User: An aspartate on one strand of this target, a type II toxin-antitoxin HicB family antitoxin from Cytophagales, meets three consecutive residues of a nanobody.

Target: MRPTLKASGNIQSGGNQANFENIPIFVLQEGNAIIYYSPVFDLSGYGNTENEARESLKVAIEEFFRYTMNKKTLEAELSRLGWTKLKRKKKFVQLAMTDMIKNHAYLSEIINEYDFRKQTMPVAIPA

Starting nanobody, numbered sequentially: QVQLQESGGGLVQPGGSLRLSCAASGTTFRLAPMGWYRQAPGKERELVASIMGLRRTEYAESVEGRFTISRDNVKNTLYLQMNSLKPEDTAMYYCRDEHSNSWGQGTQVTVSS

Here is the predicted structure of the unmutated complex.
């Protein structure tokens, strides 16, 4: 039996505001550095402490949203990353980790090579 | 301590190609965000290309479609393949570890007709 893990979020204000929750994060070590990797965005942060790595990842995610909002490509990019848009609700959801690994074969290679912990984080992008 | 060493720059004619390499030491960087920057004389250093996860890449508009960033995690090396080079690509090119704010020494690319 697998746990149900659902990252979700919405996009508002004509595509200029976003609020996402339960963003999955793998916390791992590479050499002397700590890496926060989020597979649902395929983004990483890096730091000498967990706080630094978490903040680094948060900045990367914020830049992803700003970039894709400015180019009007956010929904297409979320779809490529495996997010599903729920009709009528203007809400995006991501599948459980097991299903994400099926959709992202390269992810299983990295996961198999690291000792890792799991966390989550919210992301808010104001208009 | 991350140390970065660029190589592969040189003089090339317009339309030509070069492949830049950035050897990293002092860390394994399979998932680390990395980037290539360039600085032409009298201009600010600008981002050219970045790799931010396993496969997520971004490019400056001026190089999109012509340049490709990649990394080889076995060799611990970041690459920039530069095709269809133009005189405006002339600059010193720098590799950067985005977290540690570590820079390489740079490698000169000169595109001259």

How do they fit together?

Reply: The nanobody's Leu54, Arg55 and Arg56, in CDR2, each make a backbone hydrogen bond to that aspartate, Asp42. CDR1 reaches the target's Tyr37 and Glu113, and CDR3 its Tyr46. All structures and effects here come from computed predictions, with no experimental confirmation.

User: What does R56I do? Besides Asp42, Arg56 touches the target's Leu43 and Phe64 and pairs with Glu77, near the like-charged Arg80.

Reply: Predicted binding is weaker, with no reliable placement. A branched, nonpolar side chain may sit badly at this partly polar spot.

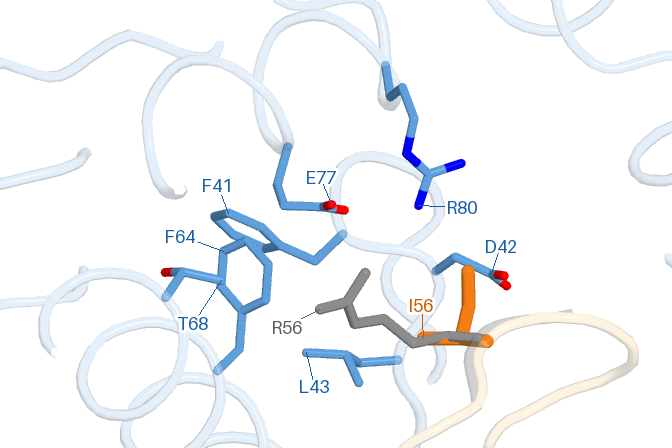
R56I on the earlier pose, with the old side chain gray, the new one orange and target residues, including Asp42 and Glu77, blue. Each close-up shows one of several predicted models, with close polar atoms joined by dashes; the text counts only contacts that most of the models share.

User: And H99W? In CDR3, His99 rests against the target's Tyr46 and Gly47.

Reply: This design is predicted to bind more tightly and becomes the incumbent, the best so far. Trp99 covers the target's Ile35, Ser44, Gly45 and Tyr46, with a backbone hydrogen bond to Tyr46. Its broad ring probably buries more strand surface, outweighing some lost CDR1 contacts.

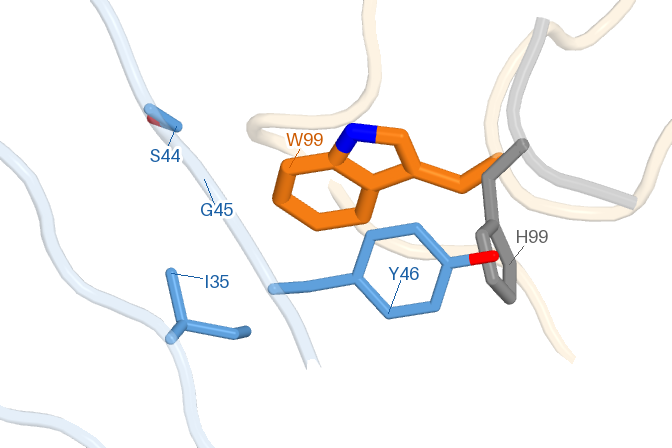
H99W on the new pose, beside target Ile35 and Tyr46.

User: Arg55 now packs against the target's Tyr106 and hydrogen-bonds to it and Asp42. What about R55P?

Reply: It is a far poorer predicted binder, lacking a dependable pose. Proline has no backbone NH to donate and constrains the loop, which could disrupt the bonding to Asp42.

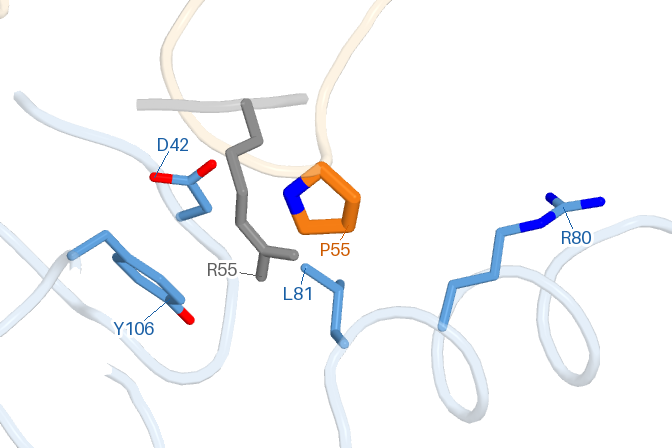
R55P on the earlier pose, near target Asp42 and Tyr106.

User: Gly53, in CDR2, only grazes the target's Asp42. How does G53F fare?

Reply: It is expected to hurt, and the binder's position becomes uncertain. There may be no room for a ring so near the strand.

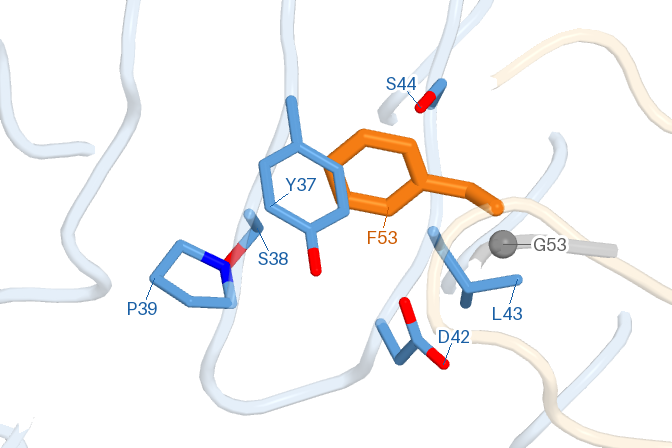
G53F on the earlier pose, near target Tyr37 and Asp42.

User: Would G53K, at that same glycine, differ?

Reply: Predicted binding is much weaker, again without a settled pose. Even a charge complementary to Asp42 does not compensate, suggesting that space or glycine's flexibility matters here.

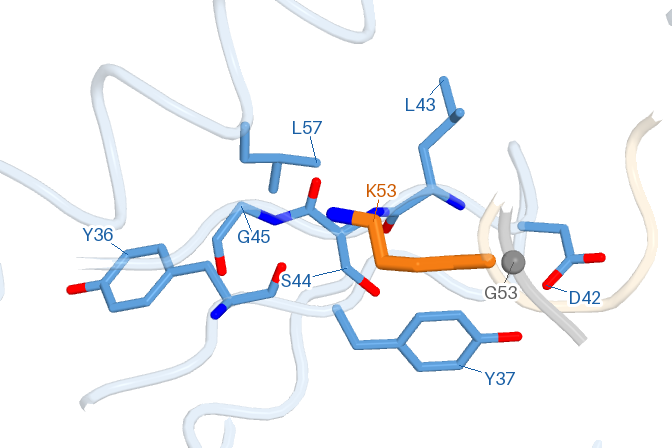
G53K on the earlier pose, near target Asp42 and Ser44.

User: CDR1's Arg30 forms salt bridges with the target's Glu109 and Glu113. What follows from R30E?

Reply: The edit is predicted to weaken binding greatly, and no convincing complex emerges. Reversing the charge likely turns attraction into repulsion.

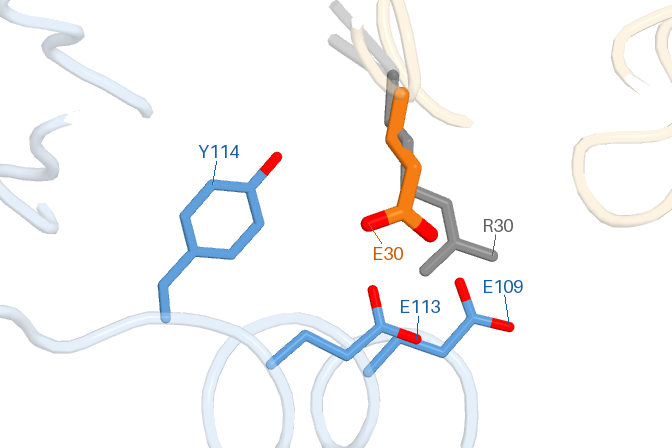
R30E on the earlier pose, facing target Glu109 and Glu113.

User: Its neighbor Leu31 leans on the target's Tyr37. What about L31N?

Reply: This design is predicted to bind far more weakly, its pose unresolved. A small polar amide is probably a poor partner for that hydrophobic patch.

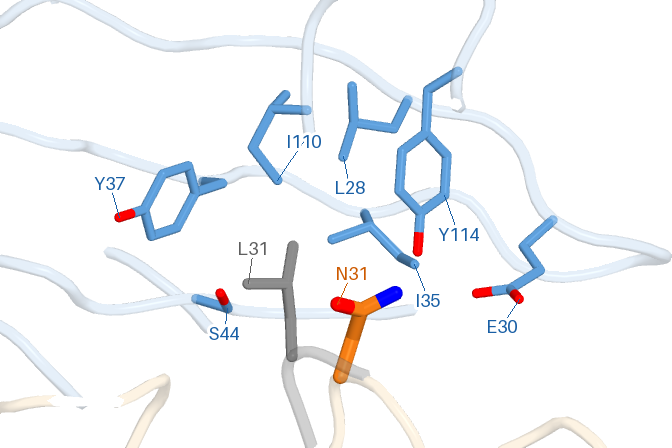
L31N on the earlier pose, near target Ile35 and Tyr37.

User: How about Y59N? Tyr59, in CDR2, has a backbone hydrogen bond to the target's Tyr67.

Reply: Predicted binding is about the same, so the incumbent stays. Asn59 makes no lasting contact, suggesting that the bond contributes little.

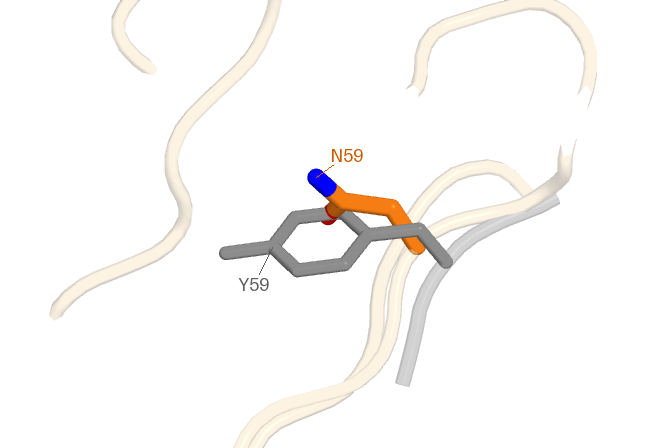
Y59N, with no target residue near enough to draw.

User: In the incumbent, Arg56 bonds to the target's Asp42 and touches Phe64 and Leu81. What does R56N do?

Reply: It is a much better predicted binder and takes over as incumbent, keeping Trp99. Asn56 retains the Asp42 bond and Leu81 contact and adds a hydrogen bond to the backbone of the target's Phe41. A short amide seems able to reach that backbone, as isoleucine cannot, without bringing positive charge near Arg80. Contacts shift elsewhere too, with Arg30 losing its Glu113 bridge.

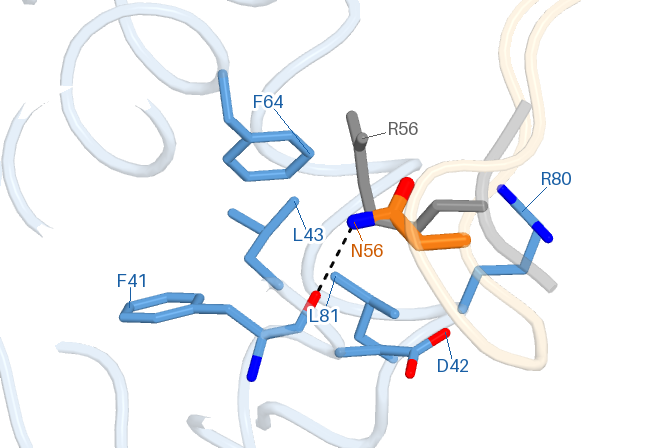
R56N beside target Phe41, Asp42 and Leu81.

User: And N56W, replacing that asparagine and its bonds to Phe41 and Asp42?

Reply: It is expected to hurt badly. The pose shifts, and Trp56 lies against the target's Leu43, Phe64, Tyr67, Thr68 and Glu77, with neither hydrogen bond. The added bulk apparently cannot replace well-placed polar contacts.

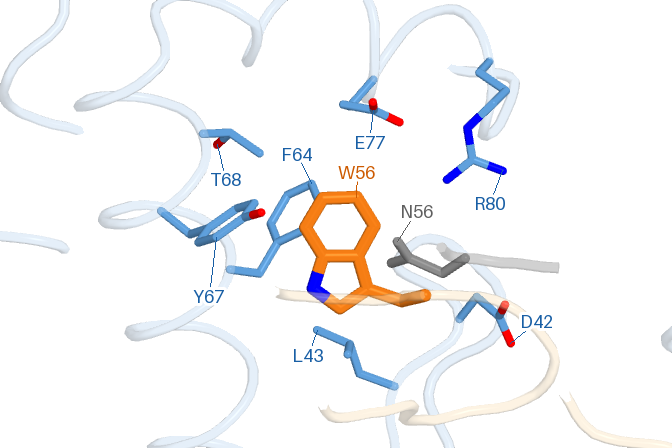
N56W among target Leu43, Phe64 and Tyr67.

User: Thr27, in CDR1, has no consistent target contact. Does T27D matter?

Reply: Predicted binding hardly changes, and Thr27 stays. The aspartate finds no steady partner either, so this position probably lies outside the interface.

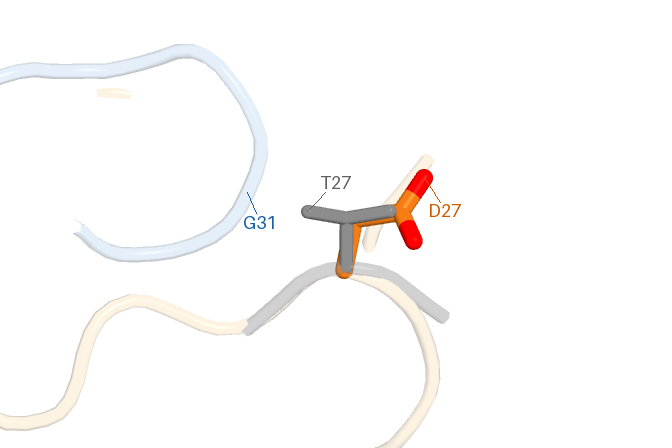
T27D near target Gly31.

User: CDR2's Met52 packs against the target's Leu43. What about M52I?

Reply: Predicted binding is far weaker, with no trustworthy pose. Both residues are hydrophobic, so shape may be the cause: isoleucine branches near the backbone, whereas methionine is slender and flexible.

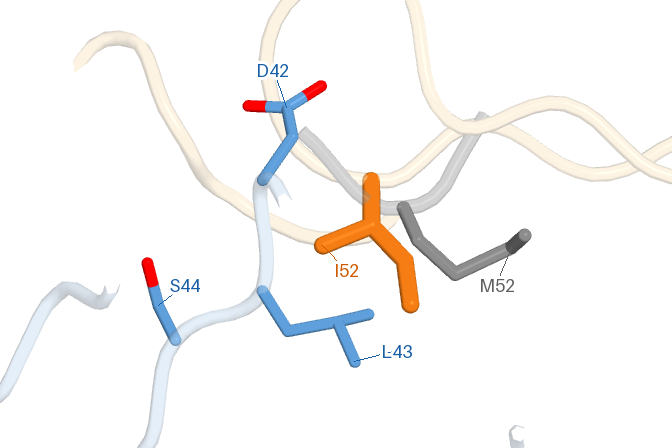
M52I on the earlier pose, near target Leu43.

User: With Asn56 in place, Gly53 still just brushes Asp42. How does G53F do on this incumbent?

Reply: Here it is a much poorer predicted binder, and cannot be placed with confidence. The site presumably remains too cramped.

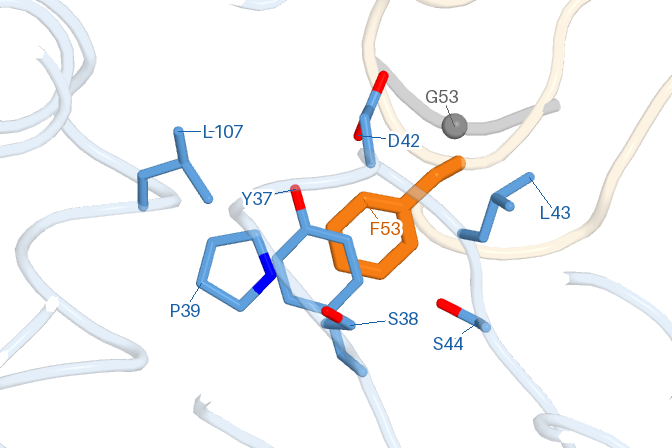
G53F on the earlier pose, near target Asp42 and Leu107.

User: And L54F? Leu54 bonds to the target's Asp42 and touches Tyr106 and Leu107.

Reply: The edit is predicted to strengthen binding, and joins Trp99 and Asn56 in the incumbent. Phe54 keeps the backbone bond and nestles against the target's Tyr37, Tyr106 and Ile110, likely filling that aromatic recess better. The binder's Arg30 also regains Glu113, and Arg55 regains Tyr106.

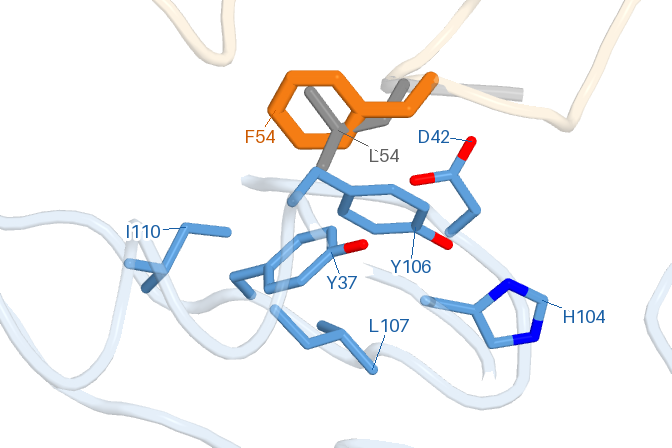
L54F among target Tyr37, Tyr106 and Ile110.

User: Leu31 now touches the target's Leu28, Ile35 and Tyr37. What does L31Y do?

Reply: Predicted binding is essentially level, so leucine stays. Tyr31 holds those contacts and adds the target's Ile110, while the binder's Phe29 loses touch with Glu30. Either sizeable side chain seems to cover the patch adequately.

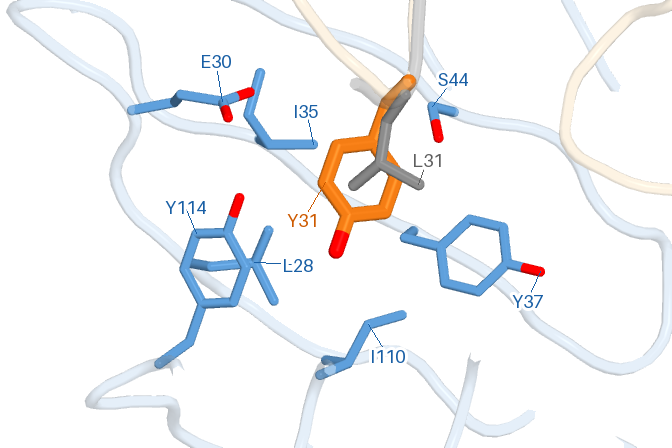
L31Y beside target Leu28, Tyr37 and Ile110.

User: What about W99M? Trp99 spans the target's Ile35 and Ser44 through Tyr46.

Reply: This design is predicted to bind more weakly. Met99 touches only Tyr46 and lacks the backbone bond, suggesting that a broad ring matters beyond hydrophobicity alone.

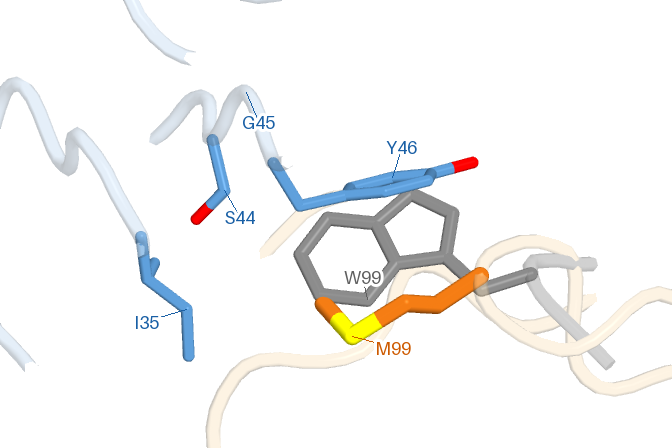
W99M near target Ile35 and Tyr46.

User: Which design is best overall?

Reply: The one carrying H99W, R56N and L54F. Its modelled interface is confident, and it is predicted to bind far more tightly than the start.

Final sequence: QVQLQESGGGLVQPGGSLRLSCAASGTTFRLAPMGWYRQAPGKERELVASIMGFRNTEYAESVEGRFTISRDNVKNTLYLQMNSLKPEDTAMYYCRDEWSNSWGQGTQVTVSS

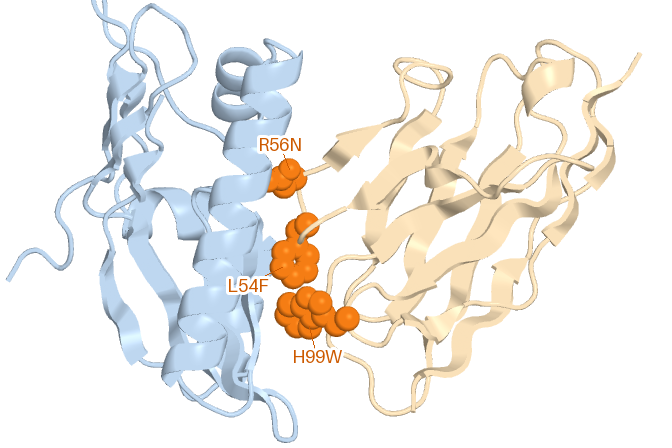
The final complex, with the target pale blue, the binder pale orange and the changed side chains as orange spheres.

User: What does this target want from a binder?

Reply: The predictions favor backbone hydrogen bonds from binder positions 54 to 56 to the target's Asp42, with an aromatic ring at 54, arginine at 55 and a short amide at 56. Flexible Met52 and tiny Gly53 suit the approach to that strand, and Trp99 covers it farther along. CDR1 does best with a positive charge at 30, facing the target's glutamates, and leucine or tyrosine at 31. Positions 27 and 59 seem tolerant.

The predictions argue against isoleucine at 52, bulk at 53, proline at 55, isoleucine or tryptophan at 56, an acid at 30, a small polar residue at 31 and a narrower side chain at 99.